# Side-chain edits in a minibinder against a Sel1 repeat protein

An arginine stood out at one end of the largely nonpolar, helical site on the target, a Sel1 repeat family protein from Burkholderiaceae. In the starting complex it formed both hydrogen bonds and a salt bridge with the binder, a 93-residue minibinder with two helices. All structures and effects on binding described here were predicted by computation, not measured.

Target sequence: MALDDNIDAVRDLQDSGNHAARLLGYLNIGVLPSRENIAQAQQWLNRATDKLEPVLKEAEADRASQRFQPGPRG

Starting binder sequence: SPKLRRVERKSKNTAKKAKGLRQAMLGLVNEIIELANKADAGISPKETKRLATELGKKLRPVLMQYIKDVNYFSALVAEQPVVIAEIEAALAS

A model of the two together, with the target as the first chain:
Amino acid sequence: MALDDNIDAVRDLQDSGNHAARLLGYLNIGVLPSRENIAQAQQWLNRATDKLEPVLKEAEADRASQRFQPGPRG
Amino acid sequence: SPKLRRVERKSKNTAKKAKGLRQAMLGLVNEIIELANKADAGISPKETKRLATELGKKLRPVLMQYIKDVNYFSALVAEQPVVIAEIEAALAS
Repeated sequence: MALDDNIDAVRDLQDSGNHAARLLGYLNIGVLPSRENIAQAQQWLNRATDKLEPVLKEAEADRASQRFQPGPRG
Repeated sequence: SPKLRRVERKSKNTAKKAKGLRQAMLGLVNEIIELANKADAGISPKETKRLATELGKKLRPVLMQYIKDVNYFSALVAEQPVVIAEIEAALAS
């Protein structure tokens, strides 16, 4: 089960939101965020995606197993 | 069992929800990148300040909604261990 991957994805989505809040803090005072700060927000979001990809592949395999007739004899 | 099917449905919905949240945040970041590109193309510092302030006002409700949605998603994820424990207890009885 991919429960731990979902927990890690939650943390990465929260961290992505924290970085976005930092970017909006700059915008609120009329300052363009640096490209490095923008890339950090994007990097955290990409990490969440990387952790979710195996979860989605596992869910698709589980659906295929439920359609597959269990038991070896063709 | 209905509880096992509920767990499977929640796990799948959780992954779909996380993908949707990623998409929303990508949109937010892309709008900021577009402003950075305009600044590189040579808009004045005064115009940059004005556009940054306007973009901040536009994106604040987007970020607030994202935070609310992540909190809801976090609650869904936290619920999974409780449901799994209930199924394990039922199978043991």

That arginine, target Arg35, met Ala36, Asn37 and Asp40 of the binder's first helix, which also lay against target Ile38, Leu45, Leu52 and Leu56. The second helix ran from target Gly30 past Leu24 and Leu13 to Leu3. Each design made one edit to the running best, initially the starting binder, and was compared with it.

## Y66V

Y66V, in the second helix, was expected to hurt binding. Binder Tyr66 had rested against target Leu13 and Gly17 and hydrogen-bonded to the Leu13 backbone, whereas valine made no lasting contact. Its short side chain probably could not span the gap, although the effects of losing the ring and the hydroxyl could not be separated. Tyrosine was retained.

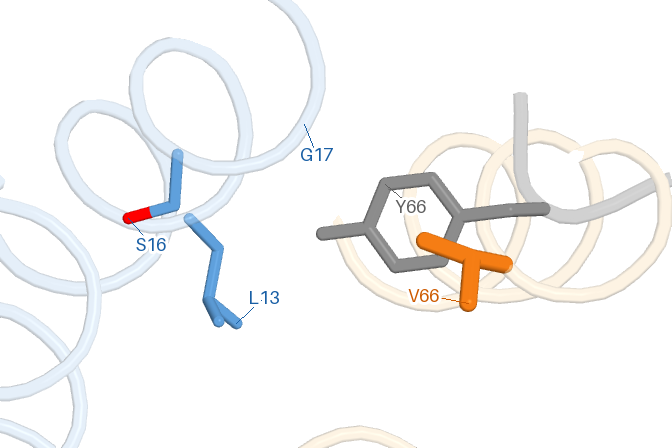
Binder edit Y66V, with the old side chain in gray, the new one in orange, and target Leu13, Ser16 and Gly17 in blue. Only one of the repeated predictions is pictured each time, with dashes for its possible hydrogen bonds; the discussion ignores those that don't recur across predictions.

## S11I

In the first helix, S11I was expected to help, and this design became the running best. Binder Ser11 had no persistent partner, and isoleucine only grazed target Asn6 and Val55. Other changes included a new salt bridge from binder Lys19 to target Glu53 and new packing of binder Lys12 against target Ala59. Added nonpolar surface or a steadier helix may have contributed, but the light direct contacts did not establish a cause.

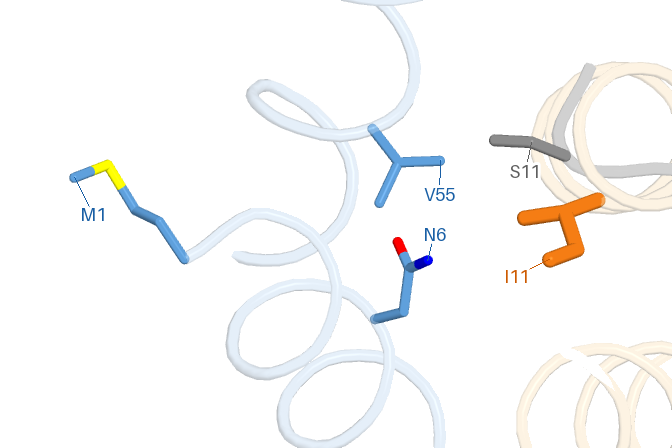
Binder edit S11I beside target Met1, Asn6 and Val55.

## K12W

K12W was expected to make little difference and was set aside. Binder Lys12, in the first helix, lay against target Ala59; tryptophan kept that contact and also reached target Met1 and Asp62. The large ring thus touched more of the target without an evident benefit.

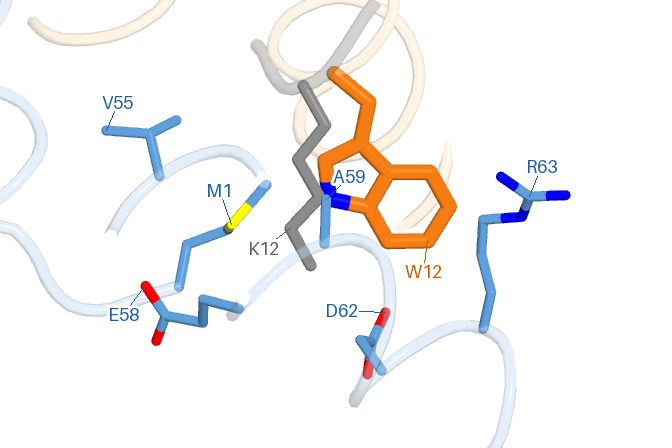
Binder edit K12W with target Met1, Ala59, Asp62 and Arg63.

## P81A

The P81A edit was expected to help and was carried forward. Binder Pro81, in the second helix, had only brushed target Leu3 in the running best. Alanine packed against that leucine, as did binder Ile84, while binder Gln80 gained a hydrogen bond to the backbone of target Met1. Proline lacks the amide hydrogen used in helical hydrogen bonding, so its removal plausibly let this stretch settle against the target.

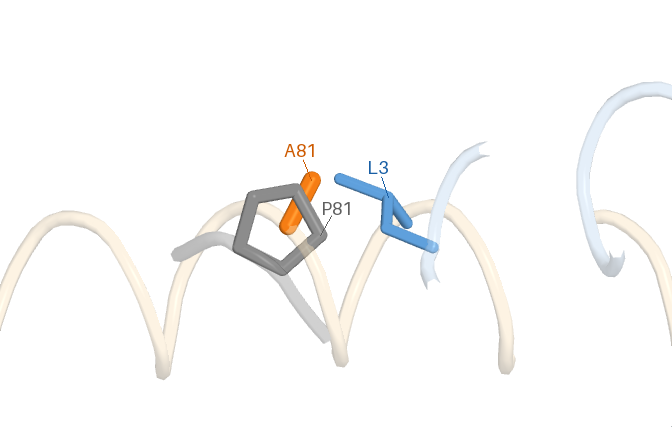
Binder edit P81A near target Leu3, with the old binder superimposed on the new pose.

## K49H

No appreciable change in binding was expected from K49H, and lysine stayed. Both side chains at this second-helix position leaned on Gly30 in a target loop. Histidine added a hydrogen bond to that glycine's backbone, which may have done little more than replace a bond to water.

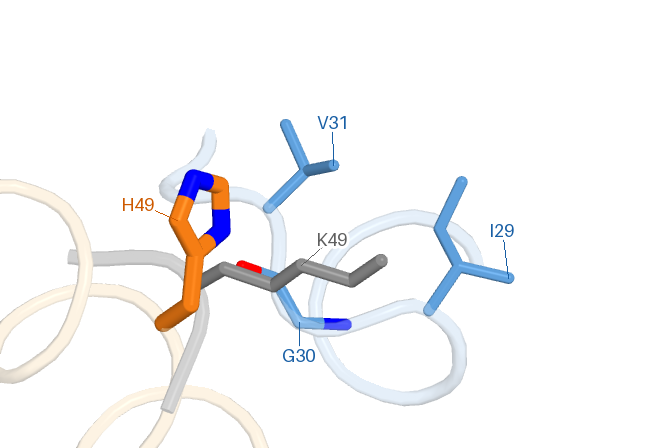
Binder edit K49H beside target Ile29, Gly30 and Val31.

## L91G

L91G was expected to be neutral and was not kept. Neither leucine nor glycine held a contact with the target from the end of the second helix. Glycine usually destabilizes helices, but the cost was perhaps small so near the terminus.

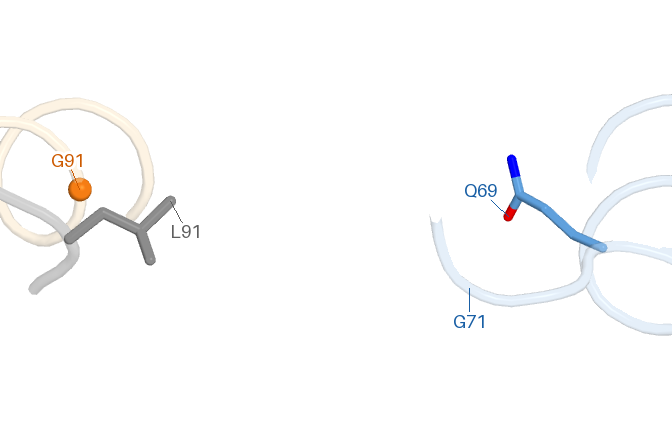
Binder edit L91G with target Gln69 and Gly71.

## N37D

With N37D, predicted binding stayed about the same, so asparagine remained. The hydrogen bond from binder Asn37 to target Arg35 became a salt bridge. Binder Asp40 already paired with that arginine, which may have left little to gain from another negative charge on the first helix.

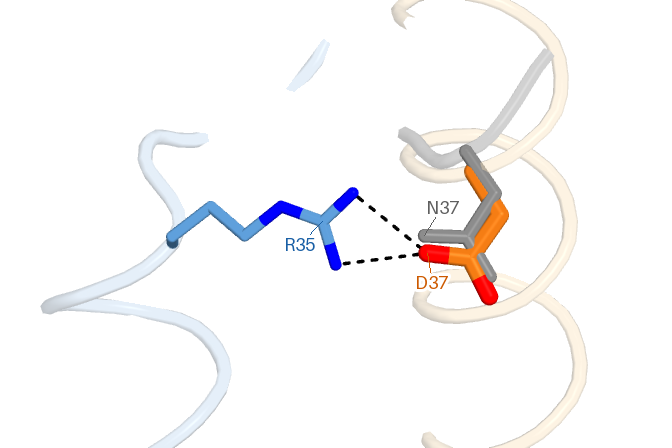
Binder edit N37D and target Arg35.

## I33L

I33L was expected neither to help nor to hurt, and was dropped. Either isomer packed against target Ile38 from the first helix. Binder Val29 gained contacts with target Leu23 and Ala41, while binder Leu55 lost touch with target Leu27. The patch seemed to accept either branching pattern in a nonpolar side chain of this size.

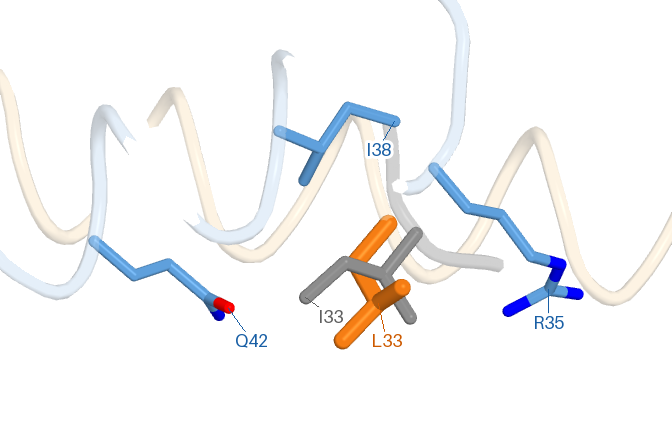
Binder edit I33L with target Arg35, Ile38 and Gln42.

## K19W

The K19W design was expected to bind much like the running best and did not replace it. Binder Lys19, in the first helix, had only skimmed target Leu52, whereas tryptophan spread over target Thr49, Leu52, Glu53 and Leu56. The cost of covering polar groups may have offset the wider packing.

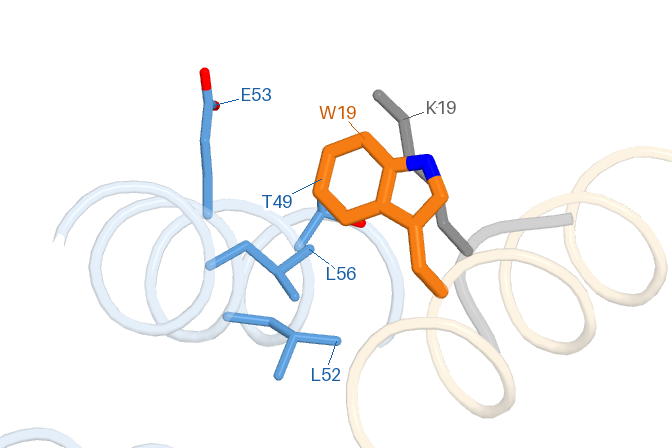
Binder edit K19W with target Thr49, Leu52, Glu53 and Leu56.

## S1E

S1E left expected binding essentially unchanged and was not adopted. The binder's first residue lay ahead of the first helix, and neither serine nor glutamate engaged the target consistently, so the added charge had no steady partner there.

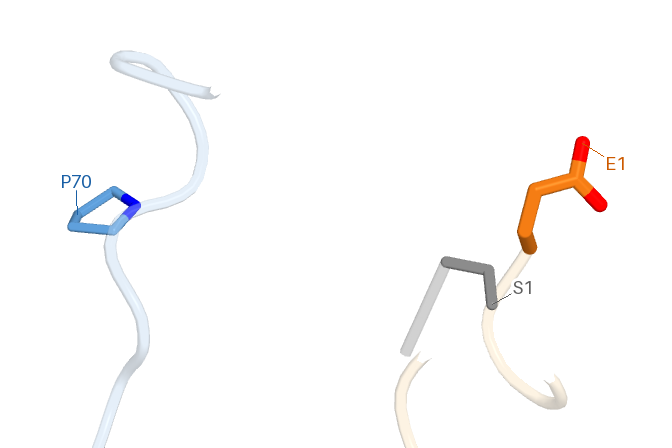
Binder edit S1E and target Pro70.

## R5K

Little effect was expected from R5K, and arginine was retained. The edit preserved a positive charge early in the first helix, where neither side chain made a sustained contact with the target.

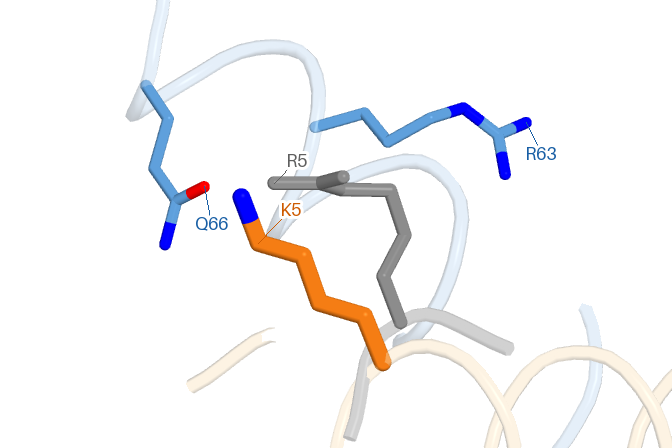
Binder edit R5K with target Arg63 and Gln66.

## M25Y

Midway along the first helix, M25Y was expected to hurt, so methionine stayed. Binder Met25 had packed against target Leu45. Tyrosine kept that contact, touched target Ala20 and hydrogen-bonded to its backbone. However, binder Leu26 lost its contact with target Gln42, and binder Ser74 its contact with target Val10. The rigid ring may have crowded a space that suited flexible methionine, shifting the fit elsewhere.

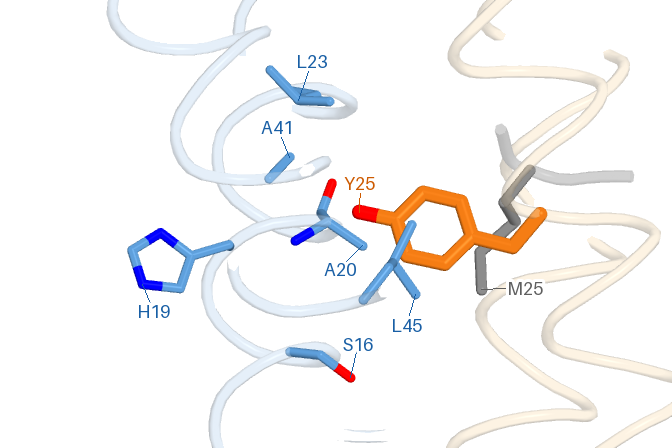
Binder edit M25Y among target Ser16, His19, Ala20, Leu23, Ala41 and Leu45.

## Q23Y

Q23Y had no clear predicted effect on binding and was left out. Glutamine and tyrosine alike made only glancing contact with target Thr49 from the first helix, so the ring apparently found no additional surface to cover.

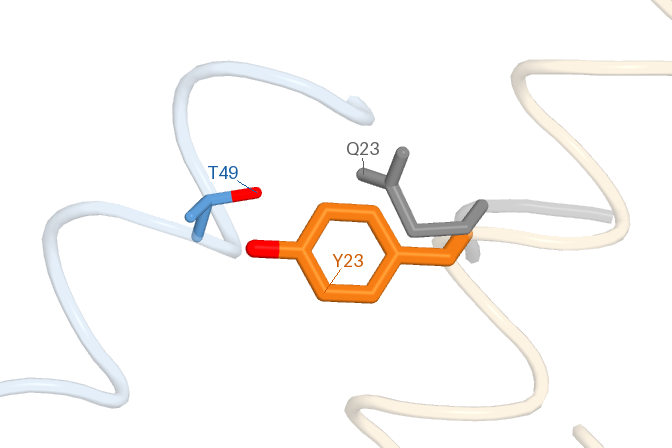
Binder edit Q23Y beside target Thr49.

## A15L

Binding was expected to hold about level with A15L, and alanine remained. Binder Ala15, in the first helix, had lightly touched target Leu52, Val55 and Leu56; leucine packed more fully, but against Leu52 alone. Binder Lys12 also came near the like-charged target Arg63, possibly cancelling any gain.

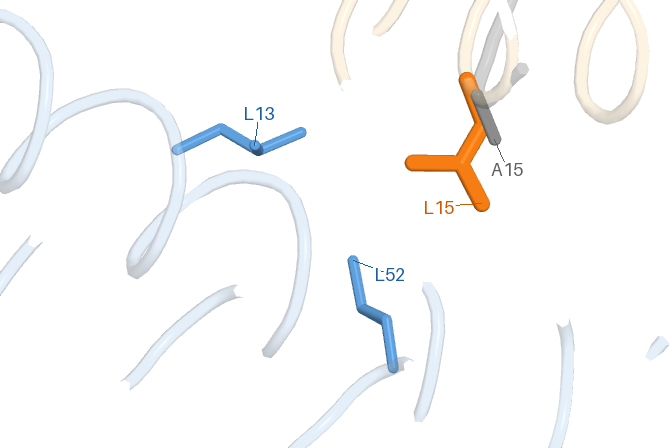
Binder edit A15L near target Leu13 and Leu52, with the old binder superimposed on the new pose.

## D40E

D40E was expected to be a neutral exchange and was not carried forward. Glutamate preserved the salt bridge that binder Asp40 had made with target Arg35, although the backbone hydrogen bond from binder Ala36 to that arginine disappeared. The long arginine side chain seemed able to accommodate either acid.

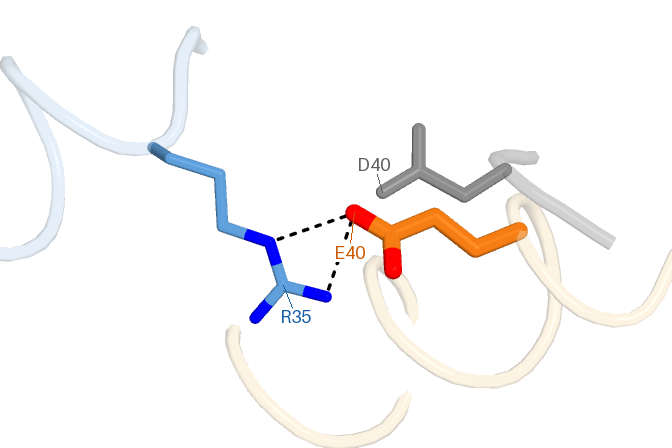
Binder edit D40E and target Arg35.

## K58E

Reversing a charge with K58E was expected to leave binding much as it was, and the running best stood. Neither residue at this second-helix position maintained contact with the target, which probably explained the indifference to charge.

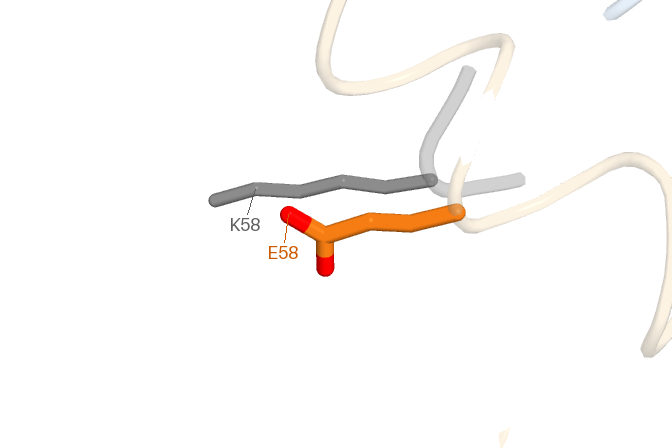
Binder edit K58E, with no target residue near enough to be shown.

## R22L

R22L was expected to help, and the edit joined the running best. Binder Arg22, in the first helix, had lain against target Leu45 and Ala48 and hydrogen-bonded to the Ala48 backbone. Leucine gave up that bond, kept the packing and extended it to target Thr49. Binder Lys16 also gained contact with target Leu56, and binder Gln23 a hydrogen bond to target Thr49, while binder Gln80 lost its bond to target Met1. Leucine probably suited this mostly nonpolar patch because it covered it without partly burying a charge.

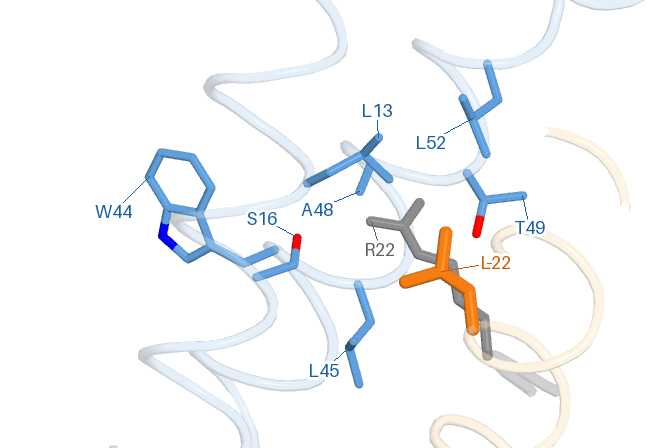
Binder edit R22L with target Trp44, Leu45, Ala48, Thr49 and Leu52.

## S74A

S74A was expected to change binding very little, and serine was kept. Both residues sat against target Val10 from the second helix, suggesting that the contact did not depend on the hydroxyl.

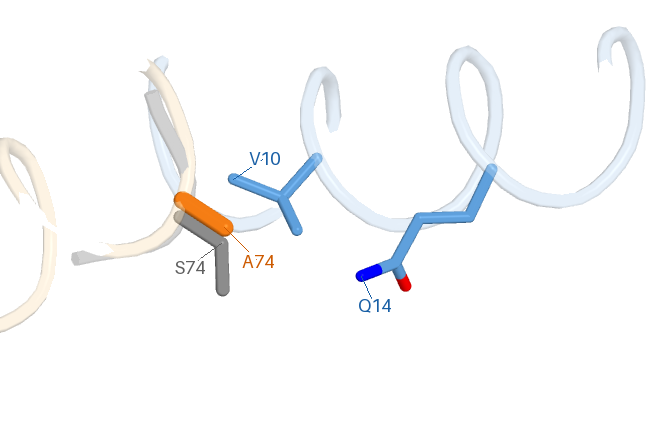
Binder edit S74A with target Val10 and Gln14.

## S11I, P81A and R22L together

The best design overall carried S11I, P81A and R22L. It was predicted to bind far better than the starting binder, and its interface was modelled with confidence.

Final binder sequence: SPKLRRVERKIKNTAKKAKGLLQAMLGLVNEIIELANKADAGISPKETKRLATELGKKLRPVLMQYIKDVNYFSALVAEQAVVIAEIEAALAS

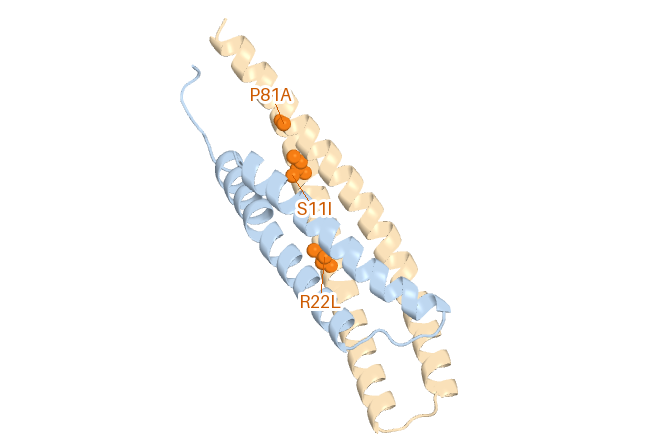
The whole final complex, with the target in pale blue, the binder in pale orange and side chains that differ from the start as orange spheres.

## What the predictions favored

On the binder's first helix, the predictions favored aliphatic or flexible nonpolar side chains around target Leu45: leucine over arginine at position 22, and methionine over tyrosine at 25. Isoleucine was preferred to serine at 11, although it was not a firm contact in the final complex. Isoleucine or leucine served at 33, against target Ile38. Target Arg35 accepted asparagine or aspartate at binder position 37 and either acid at 40.

On the second helix, they favored tyrosine over valine at 66, reaching target Leu13 and Gly17, and helix-forming alanine at 81, against target Leu3. Either small residue sufficed at 74. Binder Leu59, Leu63, Val70, Phe73 and Val77 supplied a nonpolar face toward the target, though none was tested by an edit.

Extra bulk at binder positions 12, 15, 19 and 23 brought no predicted advantage, nor did new polar interactions at 37 and 49. Overall, the predictions favored well-fitted nonpolar packing with polar partners for target Arg35, and argued against arginine at binder position 22, tyrosine at 25, valine at 66 and proline at 81.